# Reshaping a nanobody against a bacterial 2OG-Fe dioxygenase

An arginine stands out on this face of the target, a bacterial 2OG-Fe dioxygenase. It sits in a loop of charged residues, and it offers a binder both a positive tip to pair with and a hydrocarbon stem to lean on. Neighboring loops and strands add prolines, isoleucines and aromatic rings. The structures and binding effects described here are all computed, not measured.

Target sequence: MQTLRESPETSYGISFALEKIDSIVLDVFKPFFNNLPLDPYIKGNYRLRRLSRFKLSDNELIHLPHGYLYQSKDYNPVVGGVKRQFAELDEELIALYEFKKLVQEVSHYCKLKPGVEIGVHQIRTTCSPKNYGNPAPEGIHQDGADFVAIFSCDRQNIQGGGTHLYMARREKPVFTKVLYPGELLLVNDRDFFHFTTPIKPLEAGVGTRDVFVLTSPSLLVDFED

Starting nanobody: QVQLVESGGGLVQAGDSLRVSCAGSGFDFEYYVMGWFRQAPGKEREFVASIFETIFIRYADSVRGRFTISRDNAESMMYLQMNSLKPEDTAVYYCAADFNFPGDGTSEEDFEYWGQGTQVTVSS

Modelled complex:
């Protein structure tokens, strides 16, 4: 596996890396994924999400004012060019030691400079016997950030959901892996495209895939922008 | 250059089985969503089946339970096993492929590359 490398001029000089974060107790996050609102911008009922932005200052996590998620059409052909509004993360989740720790780990591995904005997406993808779930309905894409980190929180009754990294949209992936709970994939979003395959139930019943996706910068624009 | 070549079409009687194949070349086959579409005379081309990897499979309602899509990534081949054929299955069958996987892989617009087609004729 490639290791992170530091850029001399910026905090995003890494290629990509996969880390196992053993110091975070994942079970504390589980209740918060059960109360996510539906993503109204995606056709279907399989994607639920919240979004907030933060910065780290002297190792303190600062919750920043909310805004619209905005991506150009070059990065998101499905909903690019549209300002999207999502509910924020629960305050009880933000207050968790484990949540602060996750943001600190991403900042550390990506060598983020103090005060840079970090966007945190909390996402559940669901599937059922009759309906697959699509963690990446936009297909192979970049988010338009310097860095993207994908942290796997939980997988219940699913198969699929493998994450692929590509150096170009039309080349075979250079990395493929199902991210298991506790794994953190860190990606230079300027150098790589990413995609996560569909999910379907492993056994009868509903399946779920729970992740945090962190970006730097946050990709949020202020209200009244 | 991506190329898709169908084969195995022919004339059969209602109730028979037939297998059509699609050979892919010029691309990394295993990373593509692959699909079958068909076009009967005077009709628009319609979705039949699609497969991503080996386990994400979709069928049109009109063929579910009778047709089986599969692929062999080592040989860069996709197959459509058609059982219990009906006269209304008569059509030119097209292989389709796409590297990007937007949507659910059931619309013509989801697929960038297309083969020339193979004729399947089912007599009553």
């Amino acid at each position: 596996m490639q290791t992170l490398r530091e850029s001399p001029e910026t905090s995003y000089g890494i290629s990509f890396a996969l880390e196992k974060i053993d110091s975070i107790v994942l079970d504390v996050f589980k209740p918060f994924f059960n109360n996510l609102p539906l993503d109204p911008y995606i056709k279907g009922n399989y994607r639920l999400r919240r979004l907030s932005r933060f910065k780290l200052s002297d190792n303190e996590l600062i919750h920043l004012p909310h805004g619209y998620l905005y991506q150009s059409k070059d990065y998101n052909p499905v909903v690019g060019g549209v300002k999207r509004q999502f509910a924020e993360l629960d305050e009880e989740l933000i207050a968790l030691y484990e949540f602060k720790k996750l943001v600190q780990e991403v900042s550390h591995y990506c060598k983020l400079k103090p005060g840079v904005e970090i966007g945190v997406h909390q996402i559940r993808t669901t599937c059922s016997p009759k309906n697959y779930g699509n963690p990446a309905p936009e297909g192979i894409h970049q988010d338009g950030a310097d860095f993207v980190a994908i942290f796997s929180c939980d997988r219940q009754n699913i198969q699929g959901g493998g994450t692929h990294l590509y150096m170009a949209r039309r080349e075979k992936p250079v990395f493929t892996k199902v991210l298991y709970p506790g794994e953190l994939l860190l990606v230079n979003d300027r150098d790589f495209f990413h995609f996560t395959t569909p999910i379907k139930p492993l056994e009868a019943g509903v399946g779920t895939r729970d992740v945090f996706v962190l970006t730097s910068p946050s990709l949020l624009v202020d209200f009244e922008d | 250059q991506v190329q898709l070549v169908e084969s195995g079409g022919g004339l059969v009687q209602a109730g028979d089985s037939l297998r059509v194949s699609c050979a892919g070349s010029g691309f990394d086959f295993e990373y593509y969503v692959m699909g079958w579409f068909r076009q009967a005379p005077g009709k628009e081309r319609e979705f039949v089946a699609s497969i991503f990897e080996t386990i994400f499979i979709r069928y049109a309602d009109s063929v579910r339970g009778r047709f089986t899509i599969s692929r062999d990534n080592a040989e860069s081949m996709m197959y459509l096993q058609m059982n219990s054929l009906k006269p209304e299955d008569t059509a030119v069958y097209y292989c389709a492929a796409d590297f990007n996987f937007p949507g659910d892989g059931t619309s013509e617009e989801d697929f960038e590359y297309w083969g020339q087609g193979t004729q399947v004729t089912v007599s009553s």

Numbering runs sequentially along each chain and follows no antibody scheme. The arginine is the target's R170, and the binder's CDR3 meets it with F99, E112 and Y113. CDR2 lies against the target's Y132, Q159, F195 and T197 to K200, while Y31 of CDR1 rests on the target's K172 and P173. Each variant swaps binder residues in the working design, the best found so far, and is compared with it.

## F99Y and N100D

There is reason to expect that F99Y with N100D makes binding neither stronger nor weaker. In CDR3, Y99 keeps the phenylalanine's packing on target I140, Y166 and R170. It gives up packing on R169 and E171 but hydrogen-bonds to the E171 backbone. D100 forms salt bridges with target R169 and R170, and its bond to I140 now runs backbone to backbone. The new polar contacts may only repay the cost of shedding water. Neither swap is kept.

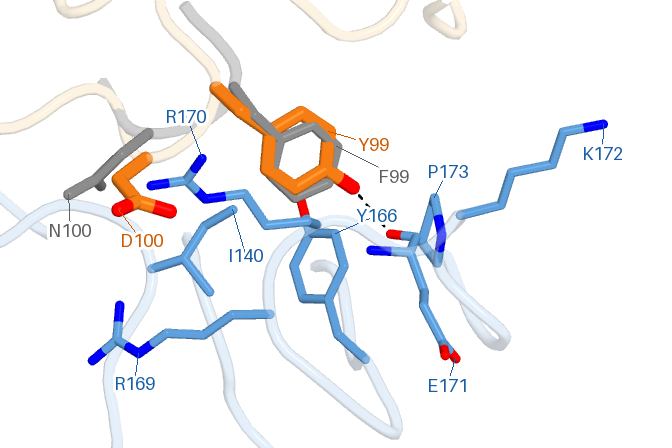
F99Y and N100D beside target I140, Y166, R169, R170 and E171, with old side chains gray, new ones orange and target residues blue. Each close-up shows one of several predicted models, with close polar atoms joined by dashes; the text goes by what most predictions agree on, which may be fewer bonds.

## F101Y and P102R

With F101Y and P102R, the predicted affinity rises. Y101 covers target F195 and P198 just as the phenylalanine did, and R102 only grazes the target's P137 to G139 loop. The new contacts are nearby in CDR3: N100 packs against target G139 and I140, and G103 makes a backbone hydrogen bond to target N134. Removing a rigid proline may let the loop settle, although the two swaps cannot be separated. Both enter the working design.

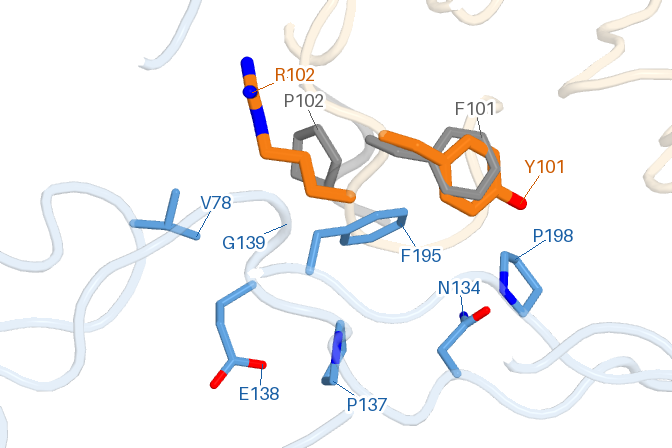
F101Y and P102R with target N134, P137, E138, G139, F195 and P198.

## I55Y and N100S

The pairing of I55Y and N100S is predicted to bind far less well than the working design. In CDR2, Y55 retains the isoleucine's contacts with target Q159 and K200 but loses a backbone hydrogen bond to target Y132. The shorter S100 still touches target I140, yet no longer bonds to its backbone or reaches G139. Either loop could be responsible, and both swaps are dropped.

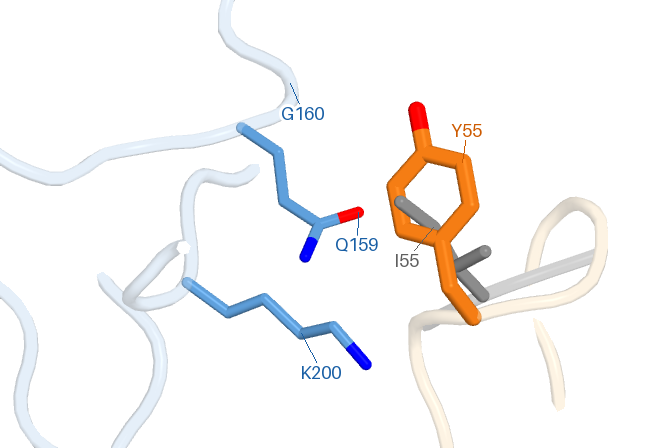
I55Y with target Q159, G160 and K200.

## I55G

I55G is likely a large setback. The model cannot place this variant on the target with confidence, so its contacts are unknown. Glycine removes the side chain that lay against target Q159 and K200, and it may also loosen a backbone that bonded to Y132 and K200. Because the swap is made alone, it points directly to the importance of position 55. I55 stays.

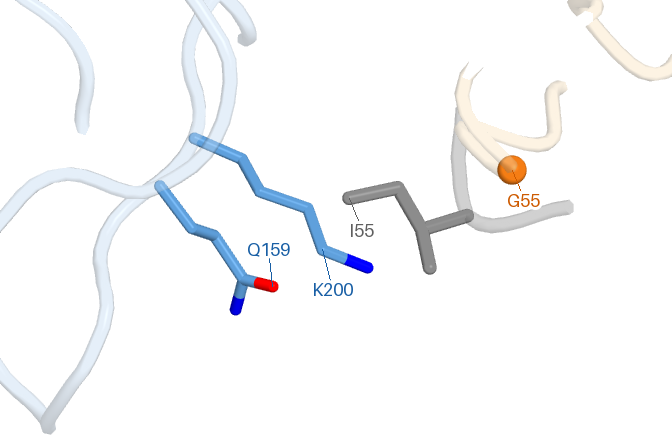
I55G, laid onto the working design's pose, with target Q159 and K200.

## F52Y

The predicted affinity with F52Y roughly equals that of the working design. Either ring at this CDR2 position lies against target F195, T197 and P198. The added hydroxyl appears to be accommodated without finding a partner, and F52 remains.

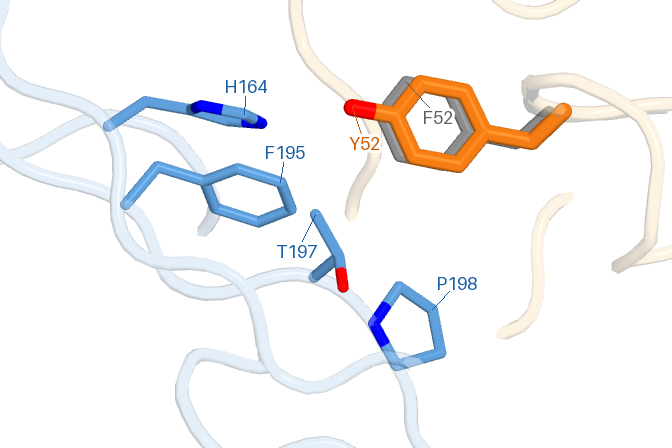
F52Y with target H164, F195, T197 and P198.

## D28Q and I55T

D28Q with I55T is expected to weaken binding. Position 28, in CDR1, only brushes target K172 before and after. T55 keeps the backbone hydrogen bond to target K200 but loses the one to Y132, along with the packing on Q159 and K200. Threonine branches like isoleucine but is smaller and more polar, which makes it the likelier cause, though removing a negative charge near K172 may contribute. Neither swap is kept.

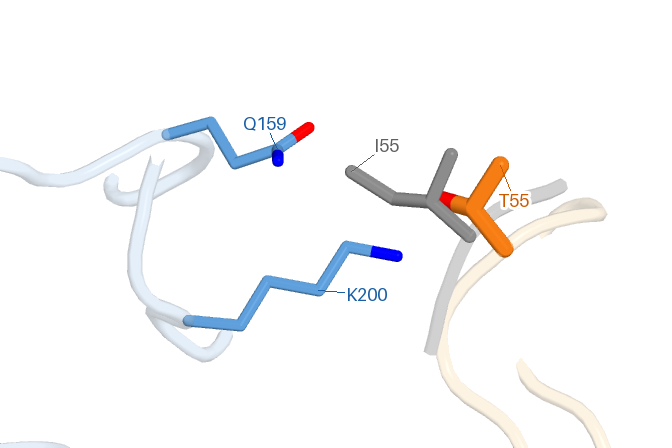
I55T with target Q159 and K200.

## D98E

With D98E, the modelled affinity goes up. The aspartate in CDR3 has no lasting contact with the target, whereas glutamate, one methylene longer, forms a salt bridge with target R170. The extra reach plausibly outweighs the loss of packing between binder N100 and target G139. E98 joins the working design.

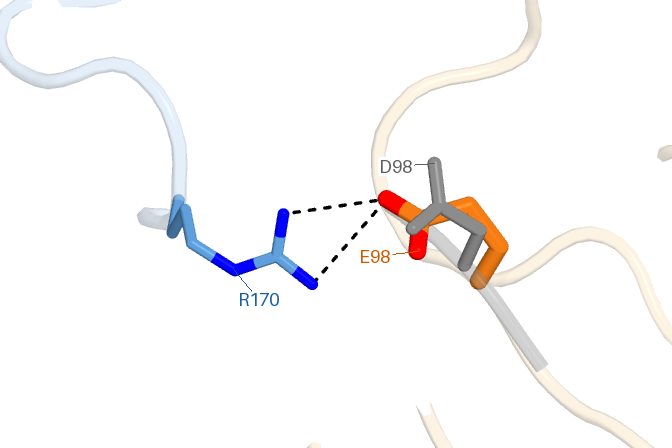
D98E with target R170.

## Y101R and D104S

Together, Y101R and D104S are predicted to fall far short of the working design. R101 abandons the ring's packing on target F195 and P198 and brings a positive charge close to target R170. S104 loses the aspartate's faint contact with target N134. Elsewhere in CDR3, the E98 salt bridge, the N100 bond to target I140 and the F99 contact with target E171 all disappear. Charge repulsion and lost packing are plausible causes, and both swaps are discarded.

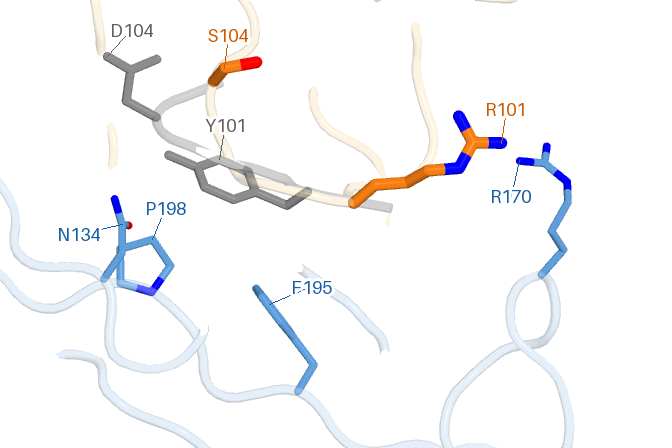
Y101R and D104S with target N134, R170, F195 and P198.

## Y32F and G103F

Y32F with G103F is likely a wash. In CDR1, F32 loses the tyrosine's marginal contact with target R170. F103 trades the glycine's backbone bonds to target N134 and P137 for packing on Y46, Y132, G133 and N134. Binder D28 gains contact with target K172, but R58 leaves target Y132, and the E98 salt bridge and N100 hydrogen bond are lost. Gains and losses seem to cancel, so the working design is unchanged.

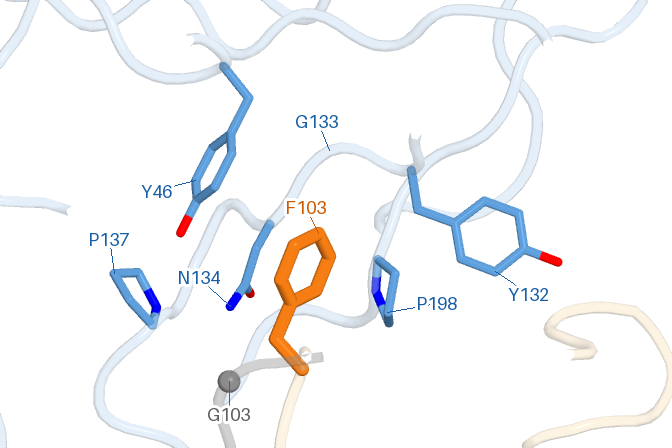
G103F with target Y46, Y132, G133, N134 and P137.

## I57F and Y101E

The predicted affinity with I57F and Y101E trails that of the working design. F57 in CDR2 preserves the backbone hydrogen bond to target Y132. E101 leaves target F195 and P198 for a salt bridge with R170 and a backbone bond with I140. Binder R102 gains packing on target G139, but E98 loses its own bridge and F99 comes away from target I140 and Y166. One salt bridge thus replaces another, apparently at the expense of aromatic packing. Neither swap is kept.

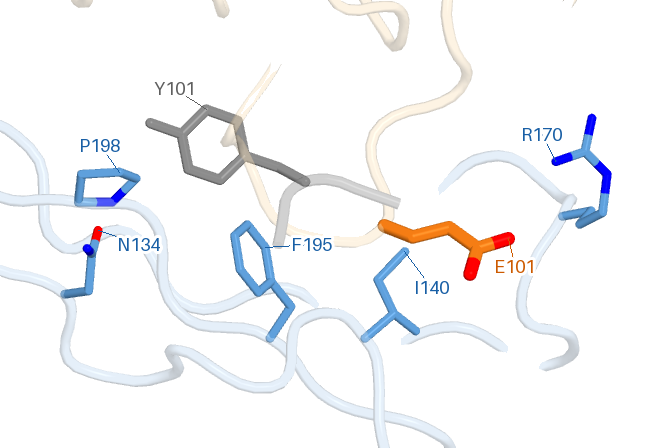
Y101E with target I140, R170, F195 and P198.

## V33L and I57T

There is reason to expect that V33L with I57T strengthens binding. Position 33 has no steady hold on the target with either side chain, and T57 makes the same backbone bond to target Y132 as isoleucine. Binder Y113 recovers a hydrogen bond to target R170 that it had in the starting design, while the E98 salt bridge and the G103 bond to target N134 lapse. These contacts do not readily explain the gain. Both swaps are carried forward.

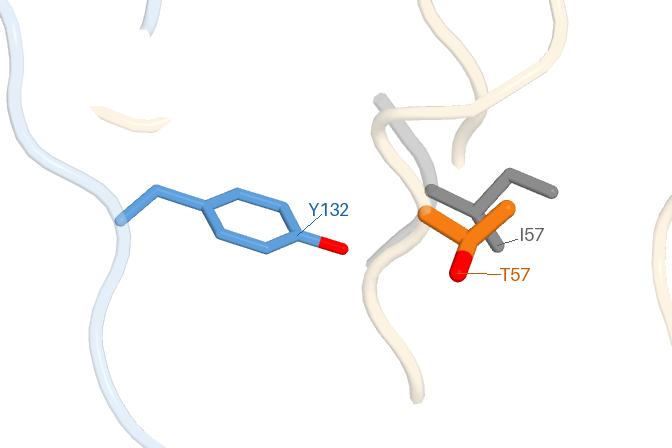
I57T with target Y132.

## Y101H

With Y101H, the predicted affinity falls. In the working design, Y101 now packs only on target P198, and histidine shifts to I140 and F195. Binder F52 loses contact with F195, and N100 is left with just a backbone-to-backbone bond to I140. The smaller, more polar ring seems a poorer cover for the proline and may unsettle its neighbors. Y101 stays.

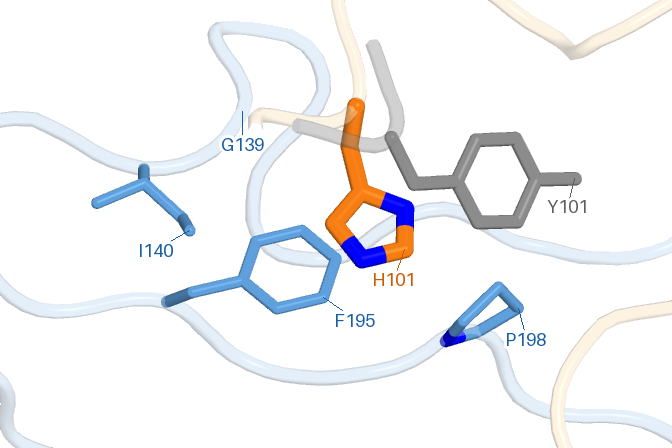
Y101H with target G139, I140, F195 and P198.

## I55A and F56Y

I55A with F56Y is predicted to bind much more weakly than the working design. A55 keeps its backbone bond to target K200 but no longer packs on Q159 or K200. Y56 gains a hydrogen bond to the backbone of target G160 and still touches G160, P198 and K200, but loses Y132 and I199. Binder Y113 also releases target R170. One new bond appears to be poor compensation for this much CDR2 packing, and both swaps are dropped.

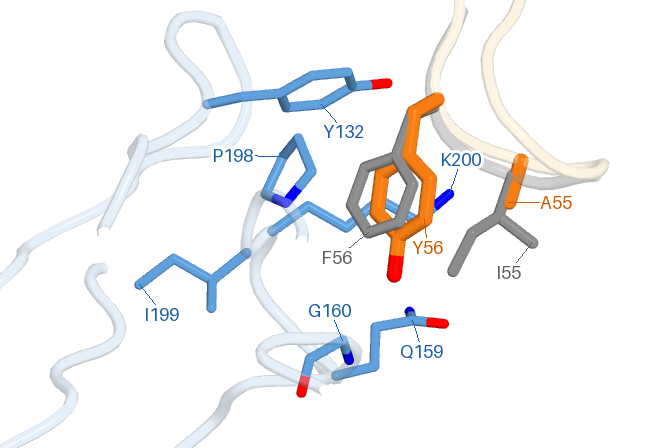
F56Y and I55A with target Y132, Q159, G160, P198, I199 and K200.

## N100L and Y113I

N100L with Y113I is likely a major step back. Leucine has no amide to offer the backbone of target I140, so L100 keeps only a main-chain bond there and packs on R169 and R170 instead. I113 cannot replace the tyrosine's hydrogen bond to R170. Binder Y101 moves from target P198 to I140, R102 approaches the like-charged target R169, and F52 and F56 lose target F195 and G160, respectively. The two polar side chains may help hold CDR3 in place, and both are retained.

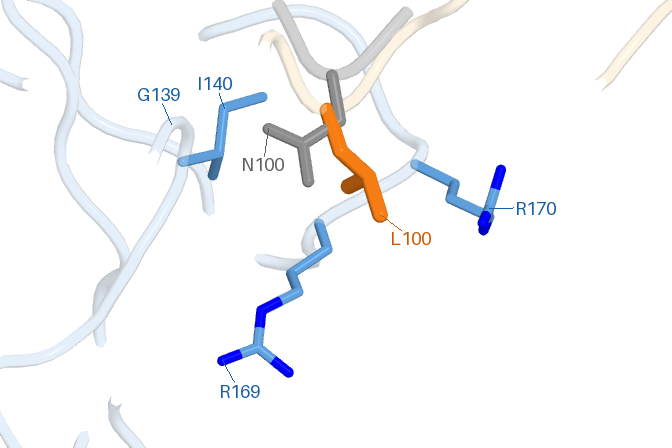
N100L with target G139, I140, R169 and R170.

## F56V and E112G

The modelled affinity with F56V and E112G lies far below that of the working design. Valine reaches target Y132 and P198 but not G160, I199 or K200, and neighboring I55 stops packing on K200. G112 removes a CDR3 salt bridge to target R170, which also loses its bond from binder Y113. The E98 bridge and the G103 bond to target N134 return, apparently without making up the difference. Neither swap is kept.

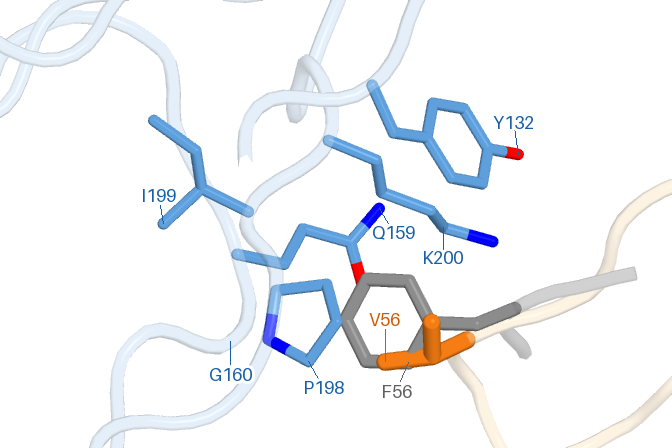
F56V with target Y132, Q159, G160, P198, I199 and K200.

## F56V and Y113N

F56V with Y113N is expected to make binding much weaker. V56 again touches only target Y132 and P198, and N113 seems too short to reach target R170. Binder F52 loses its packing on target P198 and I55 its packing on K200, although G103 regains its bond to N134. Both F56V variants also remove a partner of R170, so the valine's own share of the loss is uncertain. These swaps are set aside.

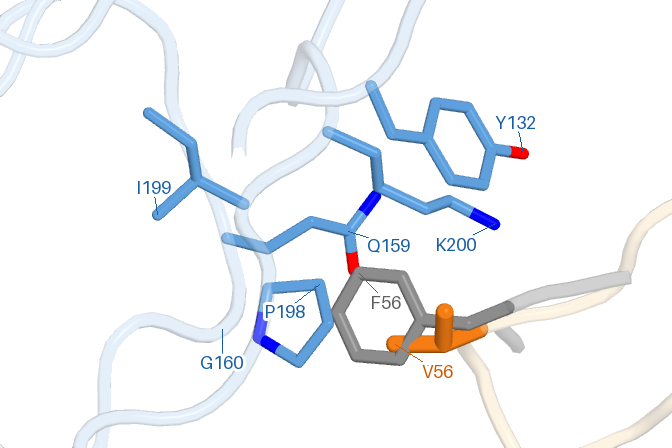
F56V beside target Y132, G160, P198, I199 and K200.

## F52W

With F52W, the predicted affinity drops. Tryptophan keeps contact with target F195 and T197 but loses P198. Since phenylalanine and tyrosine both touch all three, the larger double ring probably sits less well on this patch. F52 remains.

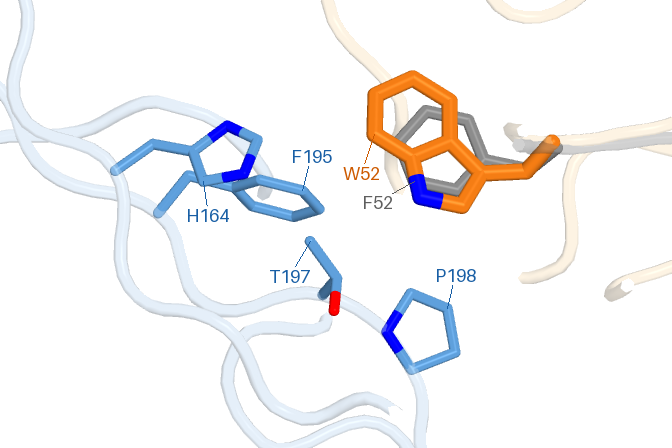
F52W with target H164, F195, T197 and P198.

## The resulting design

The best design overall carries V33L, I57T, D98E, F101Y and P102R. It is predicted to bind far better than the starting nanobody, and its interface is modelled with confidence.

Final sequence: QVQLVESGGGLVQAGDSLRVSCAGSGFDFEYYLMGWFRQAPGKEREFVASIFETIFTRYADSVRGRFTISRDNAESMMYLQMNSLKPEDTAVYYCAAEFNYRGDGTSEEDFEYWGQGTQVTVSS

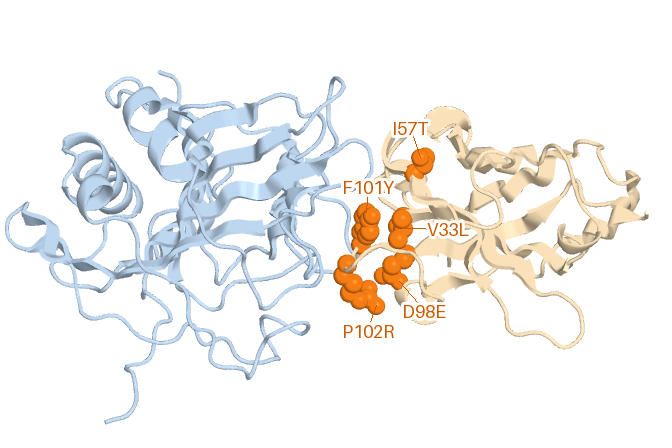
The final complex, with the target pale blue, the binder pale orange and the side chains that differ from the start as orange spheres.

## What this target wants

The predictions favor a closely packed, hydrophobic CDR2. Binder position 52 suits phenylalanine or tyrosine against target F195, T197 and P198. Position 55 suits isoleucine against target Q159 and K200, and position 56 suits phenylalanine spanning target Y132, G160 and P198 to K200. Position 57 binds through its backbone and accepts threonine. In CDR1, Y31 covers target K172 and P173, though no variant tests it.

In CDR3, the predictions favor aromatic rings at 99 and 101, the latter over target P198, with asparagine at 100 bonding to the backbone of target I140. Target R170 is best served by binder E112 and Y113. Glutamate is also preferred to aspartate at 98, although its salt bridge is absent from the final model.

The predictions argue against glycine at 55, tryptophan at 52 and histidine at 101. Evidence from paired swaps also disfavors other replacements for I55, a smaller side chain at 56, either charge at 101, and removing the polar side chains at 100, 112 or 113. Here, a new salt bridge or hydrogen bond seldom pays in the model when it displaces existing packing.